# Side-chain substitutions in a minibinder against triosephosphate isomerase

## The target surface and the starting design

The most distinctive feature of this site was a phenylalanine that a binder could reach, set among mostly small or polar neighbors. It belonged to triosephosphate isomerase, the glycolytic enzyme that interconverts dihydroxyacetone phosphate and glyceraldehyde 3-phosphate. All structures and all effects on binding described here were computed by a structure prediction model, not measured in a laboratory. Whether any of these designs binds is unknown.

Target sequence: MRKPFICGNWKMNKNVDQAKDMIEKLKAKVADVTEVEMGICPTALALTAFKEAAAGSDIVTGAQNIYWEESGAYTGEISAKMLADSEIEYTIIGHSERREIFGESDFEVNKKVHAALENGVKAIVCVGETLEERKAEKIEAKVNFQVDAALAGLSEEEIAEVVIAYEPIWAIGTGETASAEEANRVIGIIRDHIRESYPQAAEKIRIQYGGSVKPHNVEEIMAQEEIDGALVGGASLKAESFSEIILKTEEIYK

Starting minibinder sequence: SVTPEDKKELMKFIRQHANPLRFELLEKGEFDKAKKVAKLMREAHKGGLKEIAEFKAYVRELLK

Predicted starting complex, target first:
């Protein structure tokens, strides 16, 4: 059974002091968790302070983005090498907000994945369809293309270590969410697609649900066979709600 | 046999040549060629020096 990964994506929230305060509270609440991988992706400004404050716990730290070059004239960017030098374990790549707001292309996502893995930083790769694509019944074509593009050029061993987050973009900011069964169906489609070319990696790769995950729905979501965790937005900002999500997941996997 | 250095060189070739070509082929609608690049790449990852050479030869031919 794949180990579930519950990861918080803080997006553009919390200053350094608030990040430290949150992690101190979270560590105490999840000290006994053994069956769930736990992570948080703070802002770039808070990465090193968060990593230091998380020391002694099993909570991993992720960046929310990287650039694929190691260094150079890329004002404002942070490289995978810089993350690795600071022992940051993960980075989110291709989040829907970056694709939609900042025009991040599938080729750029692929370059970021290669740069992350080349430097020993694990990738959380986001894929998902728009409402228009869902209504046009193009879900499978869209998410499978995004997966193929993101994973292009990787060996099967590298693919097995990638984490995919399925984000139904149409649910973001609308108050709607996919049912646990519908999320499971689409995640199963993604895994079946990977299995066609990478039968061993398909059984190891973890695929998260990145829609609305909260304490009240996480049990339904994590009970699904194909769902290996969550990329949690707003509910990850508070230690109480995020620990509840983690602990309910822990109870299912015990 | 394929050495760790051969694997590093293969990955460098993929990042510098094969992947940019694959994305260009997809953009142009040349899906059969993009699919063949992907298949040969998977064989190169799993195989020996012969499979790597076949993959590189195909990519280089398409880059002409």

The phenylalanine was target Phe107. Around it lay target Asp106, Asn110, His114 and Glu118, the loop from Ala152 to Ser155, and the outlying pair Ser197 and Tyr198. In the starting model, binder helix 1 supplied Ile14, Arg15, Asn19, Pro20, Arg22, Phe23 and Leu26, while helix 2 supplied Met41, Arg42 and His45. Each variant was compared with the parent sequence, meaning the best design so far, and replaced it only if predicted to be better.

## Gly153, His114 and Glu118

The first variant carried Ile14Gly, in binder helix 1. It was predicted to be severely damaging, and the parent sequence was kept. Ile14 had rested against target Gly153, and the variant could not be placed on the target with confidence. Glycine has no side chain to cover that surface, which probably contributed.

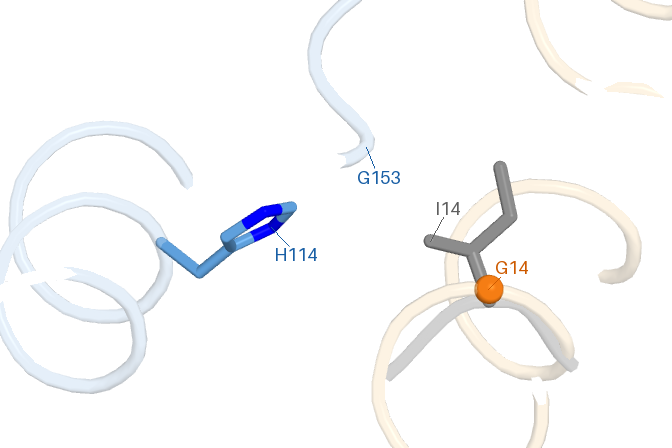
Ile14Gly near target His114 and Gly153, with the old side chain in gray, the new one in orange and the target residues in blue. The close-ups each come from a single predicted structure, whose polar contacts are dashed; the text goes by what most predictions agree on, which may be fewer bonds.

Arg15Tyr came next, one turn of helix 1 nearer the target's acidic residue. This substitution was computed to be highly unfavorable and was not retained. Arg15 had lain against target His114 and formed a salt bridge with target Glu118. Tyrosine is neutral and cannot form that salt bridge, a likely reason for the loss of a reliable binding pose.

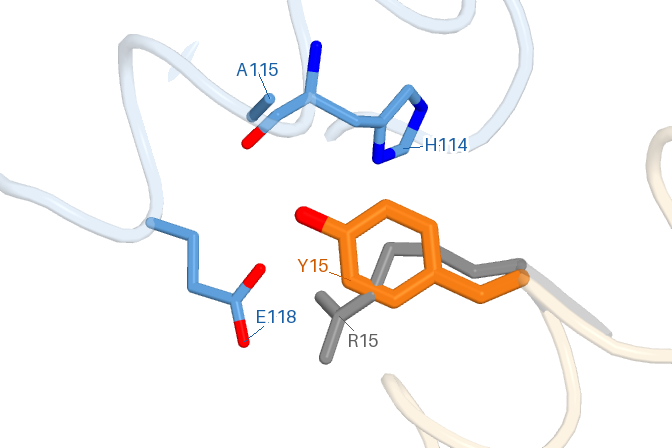
Arg15Tyr beside target His114, Ala115 and Glu118.

The variant Met11Gln + Arg42Gln changed both helices at once. It was predicted to be severely damaging, so neither substitution was carried forward. Met11 had made only slight contact with target His114, Gly153 and Glu158, whereas Arg42 had covered target Ser197 and Tyr198. The interface was not reliably predicted afterward. Glutamine is shorter than arginine and may have covered Tyr198 less well, but the pair did not show which change mattered.

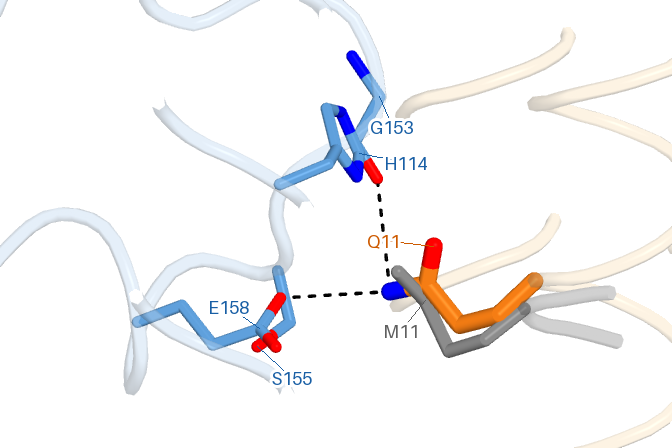
Met11Gln near target His114, Gly153, Ser155 and Glu158.

## The Ala152–Ser155 loop and Glu118

His45Leu altered the helix 2 residue facing the target loop. The result was computed to be strongly unfavorable, and the parent sequence stood. The His45 side chain had hydrogen-bonded to the backbone of target Gly153 and Ser155 while lying against Leu154 and Ser155. Leucine could still offer a greasy surface but no hydrogen bond, which plausibly explains why no dependable pose emerged.

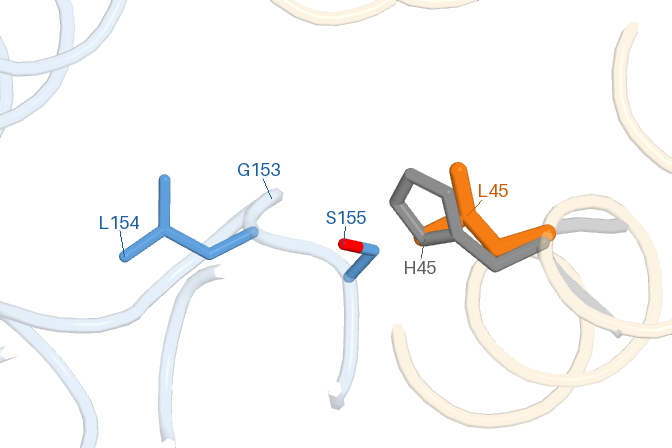
His45Leu at target Gly153, Leu154 and Ser155.

His45Tyr tested an aromatic replacement at the same position. It too was predicted to be severely damaging and was set aside. The contacts at stake were the same ones to the target's Gly153–Ser155 loop, and again the model gave no trustworthy arrangement. Tyrosine can hydrogen-bond, so polarity alone was evidently not enough; its greater size may have been a poor fit.

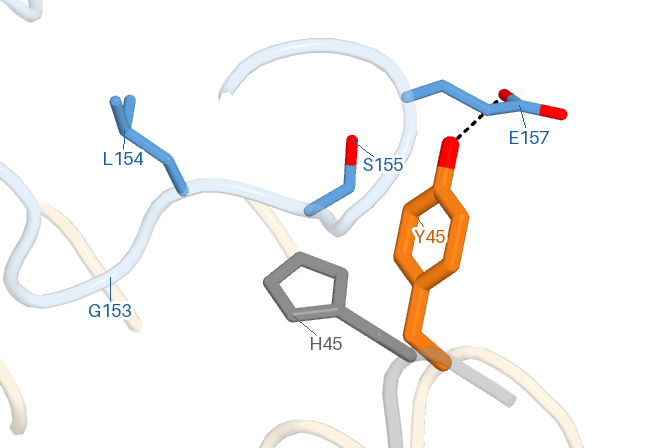
His45Tyr near target Gly153, Leu154, Ser155 and Glu157.

Arg15Met returned to the helix 1 residue opposite target Glu118. The substitution was predicted to be severely damaging, leaving the parent sequence in place. Methionine is long and flexible, as arginine is, but carries no charge. Together with the tyrosine variant, this suggests that the positive charge facing Glu118 mattered more than bulk, although the new side chain's contacts could not be read with confidence.

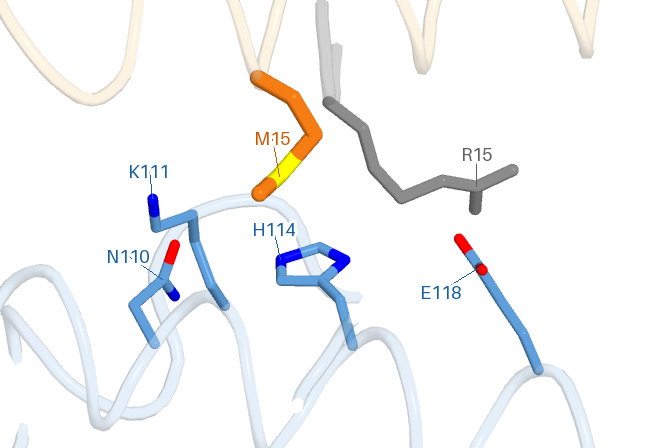
Arg15Met near target Asn110, Lys111, His114 and Glu118.

Asn19Leu + His45Leu replaced a polar residue on each helix. The double variant was computed to be highly unfavorable and was rejected. Asn19 had hydrogen-bonded to target Asn110 and His114 and to the backbone of target Ala152, which it also touched; His45 had served the neighboring loop. Two leucines would leave those polar groups without partners, a probable cause of the uncertain pose. His45Leu had already failed alone, so this variant said little about Asn19 itself.

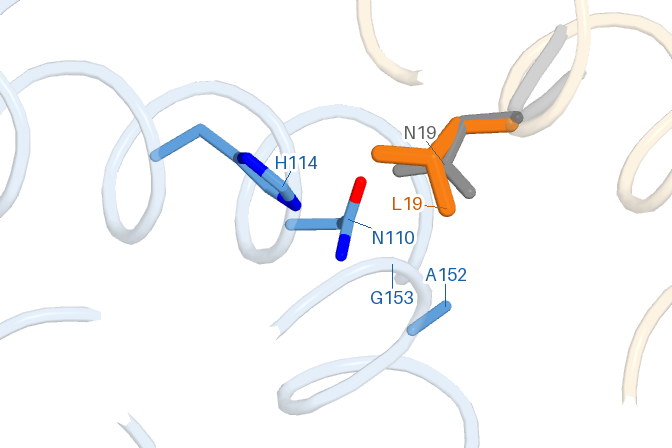
Asn19Leu among target Asn110, His114, Ala152 and Gly153.

## Ala152 and Gly153

Met11Pro + Arg22Tyr made two changes in helix 1. The pair was predicted to be advantageous, and both substitutions entered the parent sequence. Met11 had been a marginal contact, and Pro11 made no steady one. Arg22 had lain against target Ala152, and Tyr22 still did. Meanwhile, Arg15 lost its contact with target His114, and both Asn19 and Phe23 lost theirs with Ala152. The tally of contacts therefore did not explain the gain. An aromatic ring may suit small, nonpolar Ala152 better than a charged side chain, but the two substitutions were never separated.

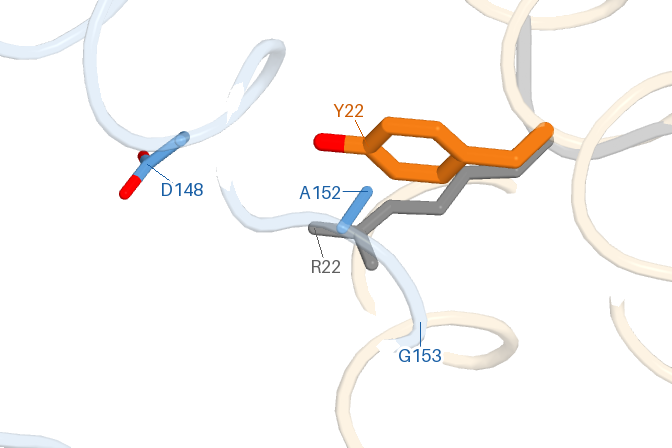
Arg22Tyr near target Asp148, Ala152 and Gly153.

Ile14Val + Asn19Ser, made in this new parent sequence, trimmed two helix 1 residues. It was predicted to be severely damaging and was not adopted. Ile14 still covered target Gly153, and Asn19 still held its hydrogen bonds to target Asn110, His114 and the Ala152 backbone. Valine is only slightly smaller than isoleucine. Serine is polar but shorter than asparagine and may not have reached the same partners, yet the joint test could not assign the loss, and the variant's pose was unreliable.

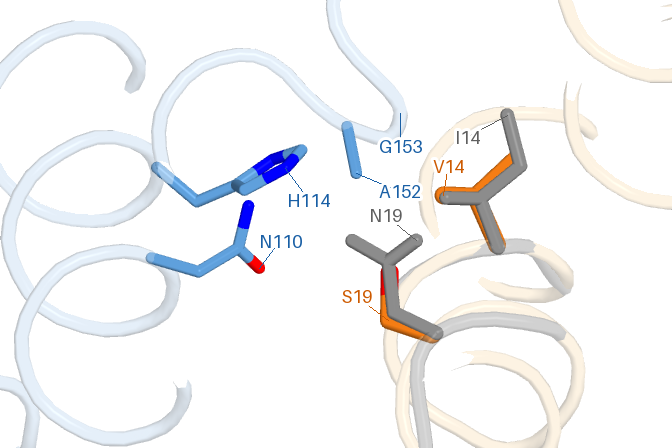
Asn19Ser and Ile14Val near target Asn110, His114, Ala152 and Gly153.

Met41Ala shortened a helix 2 residue next to the same loop. The change was computed to be favorable and joined Met11Pro and Arg22Tyr in the parent sequence. Met41 had touched target Gly153, while Ala41 made no lasting contact with the target. The gain thus came despite a lost contact, and the contacts do not explain it; a smaller side chain may simply have eased crowding.

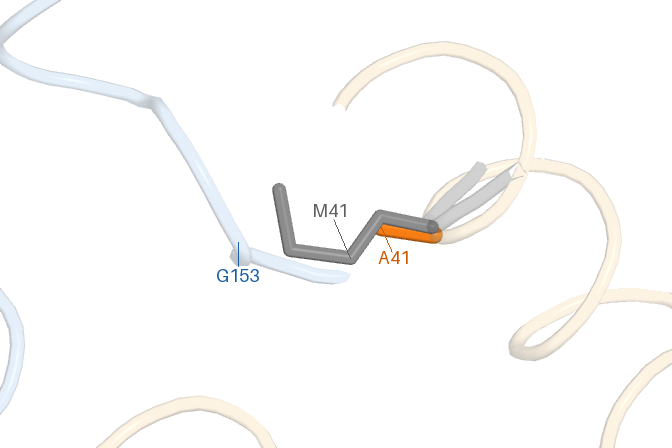
Met41Ala beside target Gly153.

## Asn110, Phe107 and their surroundings

Asn19Ile placed a branched, greasy side chain in the middle of helix 1. It was predicted to be damaging, and the parent asparagine was kept. Ile19 lay against target Phe107 and Asn110, but the hydrogen bonds to target Asn110, His114 and the Ala152 backbone were gone. The new nonpolar contact apparently did not repay the loss of polar ones.

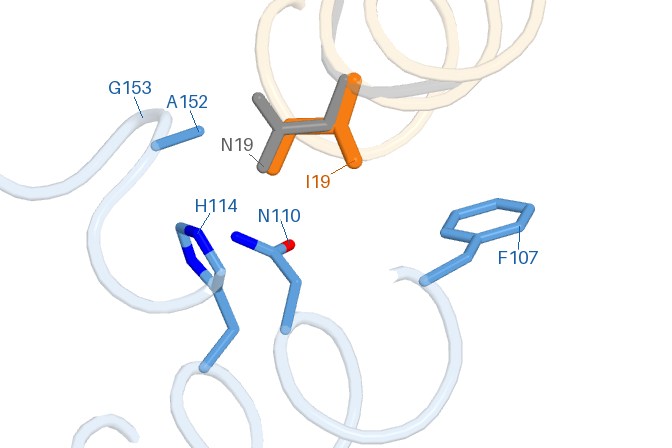
Asn19Ile among target Phe107, Asn110, His114, Ala152 and Gly153.

Glu43Asn changed a helix 2 residue outside the interface. It was predicted to be tolerated, with essentially no effect, and was not carried forward. Neither Glu43 nor Asn43 made a steady contact with the target, in keeping with the neutral result.

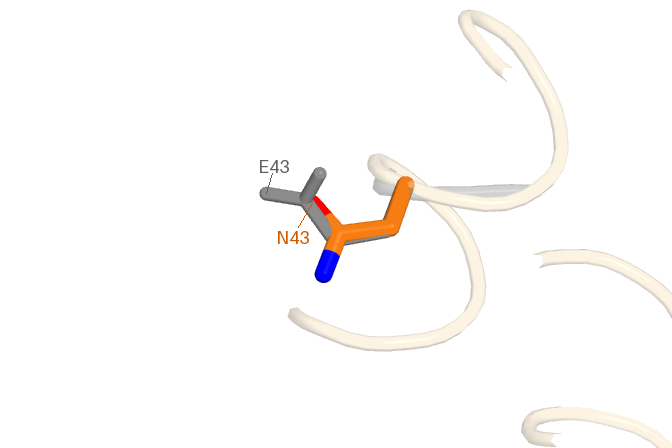
Glu43Asn in binder helix 2, with no target residue close enough to be drawn.

Phe23Asn + Leu26Lys exchanged two nonpolar helix 1 residues for polar ones. The outcome was computed to be strongly unfavorable, and neither was retained. Phe23 had covered target Asp106, Phe107, Asn110 and Ala149, while Leu26 had rested on target Phe145. Polar side chains are poor partners for phenylalanine, which may account for the unreliable pose, though the shares of the two changes remained unknown.

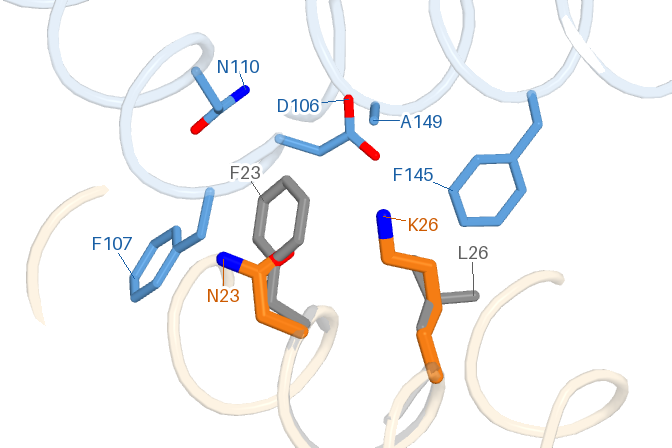
Phe23Asn and Leu26Lys near target Asp106, Phe107, Asn110, Phe145 and Ala149.

Phe23Ile kept that position nonpolar but removed its ring. This variant was predicted to be damaging, and Phe23 stayed. Ile23 touched the same four target residues, Asp106, Phe107, Asn110 and Ala149. Arg15 even regained target His114, and Asn19 gained contacts with Asn110 and Ala152. The contact list therefore offers no explanation; the loss of aromaticity opposite Phe107 is one possibility.

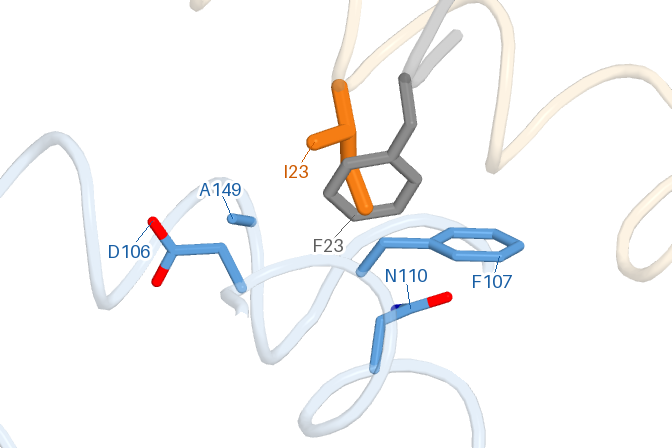
Phe23Ile near target Asp106, Phe107, Asn110 and Ala149.

Phe23Met tried a flexible nonpolar side chain there. It was likewise computed to be unfavorable and was passed over. Met23 still reached target Phe107, Asn110 and Ala149 but no longer Asp106, and Arg42 gained a hydrogen bond to target Ser197 that did not compensate. As with isoleucine, the missing aromatic ring may be the common cause.

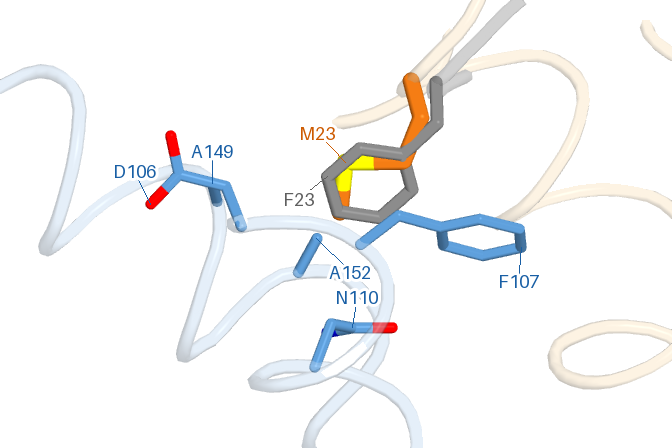
Phe23Met near target Asp106, Phe107, Asn110, Ala149 and Ala152.

Ile14Ala + Pro20Ser reduced two nonpolar contacts in helix 1. The variant was predicted to be severely damaging, so both original residues remained. Ile14 had covered target Gly153, and Pro20 had lain against target Phe107. Alanine is smaller and serine more polar, so nonpolar contact was probably lost, but the pose was too uncertain to confirm this or to divide the effect.

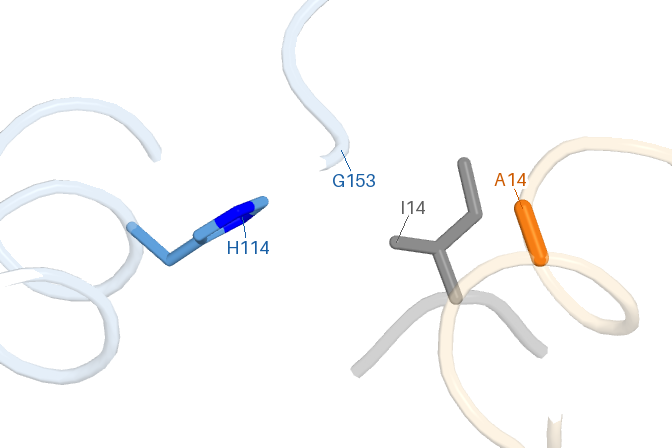
Ile14Ala near target His114 and Gly153.

Phe23Gln + Arg42Val altered one contact on each helix. It was computed to be highly unfavorable and was discarded. Phe23 had served the Phe107 region, and Arg42 had covered target Ser197 and Tyr198. Glutamine lacks the nonpolar ring suited to Phe107, a likely contributor, but the effect of Arg42Val could not be isolated, and no firm interface was predicted.

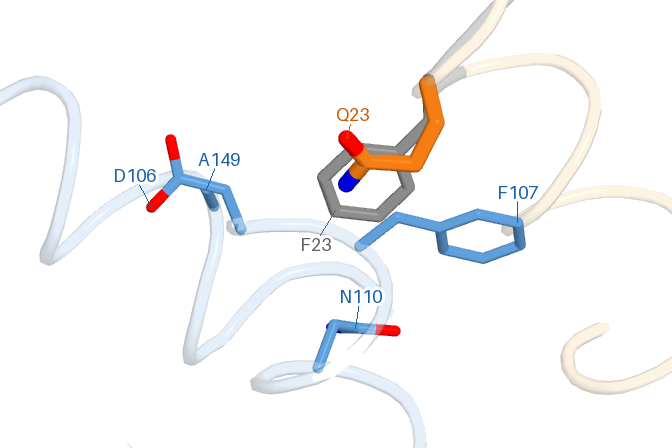
Phe23Gln near target Asp106, Phe107, Asn110 and Ala149.

Asn19Ala cut the helix 1 asparagine back to a single methyl group. The substitution was predicted to be severely damaging, and the parent sequence was unchanged. Ala19 only grazed target Phe107 and Asn110, and every hydrogen bond made by Asn19 was lost. Alanine can neither form those bonds nor provide the bulk that isoleucine had offered, which may be why it fared worse than Asn19Ile.

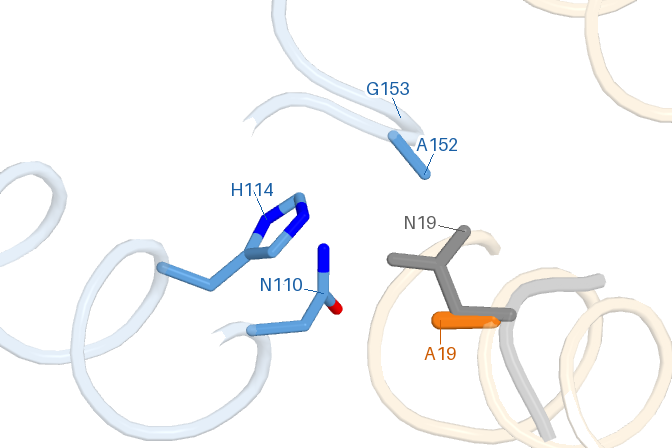
Asn19Ala near target Asn110, His114, Ala152 and Gly153.

## The final complex

The best design overall carried Met11Pro, Arg22Tyr and Met41Ala, and it was predicted to be far better than the starting design.

Final minibinder sequence: SVTPEDKKELPKFIRQHANPLYFELLEKGEFDKAKKVAKLAREAHKGGLKEIAEFKAYVRELLK

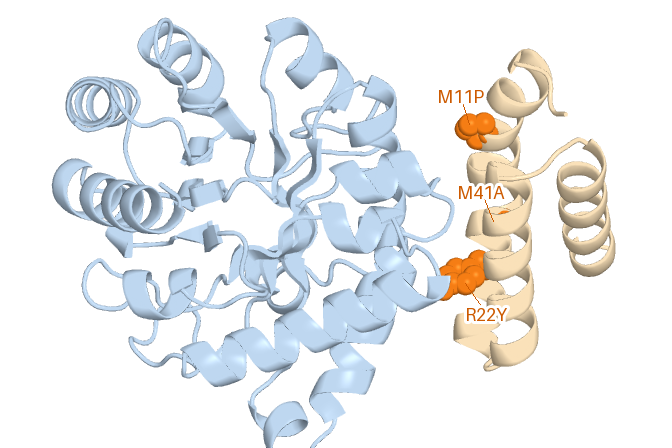
The whole final complex, with the target in pale blue, the binder in pale orange and the side chains that differ from the start as orange spheres.

## What this target wants from a binder

The predictions favor a polar anchor at binder position 19, where asparagine hydrogen-bonds to target Asn110, His114 and the Ala152 backbone. Alanine and isoleucine each failed there alone, and leucine and serine failed in combinations. Position 15 favors a positive charge facing target Glu118, since neutral tyrosine and methionine both failed; lysine was not tried. Position 45 favors histidine against the Gly153–Ser155 loop, over either leucine or tyrosine.

Opposite target Phe107, position 23 favors phenylalanine. Isoleucine and methionine were plainly worse, and the polar replacements appeared only in pairs that did much worse. Position 14 needs more than glycine against Gly153; valine and alanine failed only alongside other changes, so its exact size requirement is open. The same doubt covers Pro20, Leu26 and Arg42, which are best kept until tested singly.

There was room to change elsewhere. Alanine was preferred to methionine at position 41, and proline at 11 with tyrosine at 22 helped as a pair. Position 43, away from the target, appeared indifferent. The main things to avoid are removing the charge at 15, giving up the hydrogen bonds at 19 and 45, and assuming that more contacts mean a better prediction: Met41Ala improved while losing one, and Phe23Ile declined while gaining several.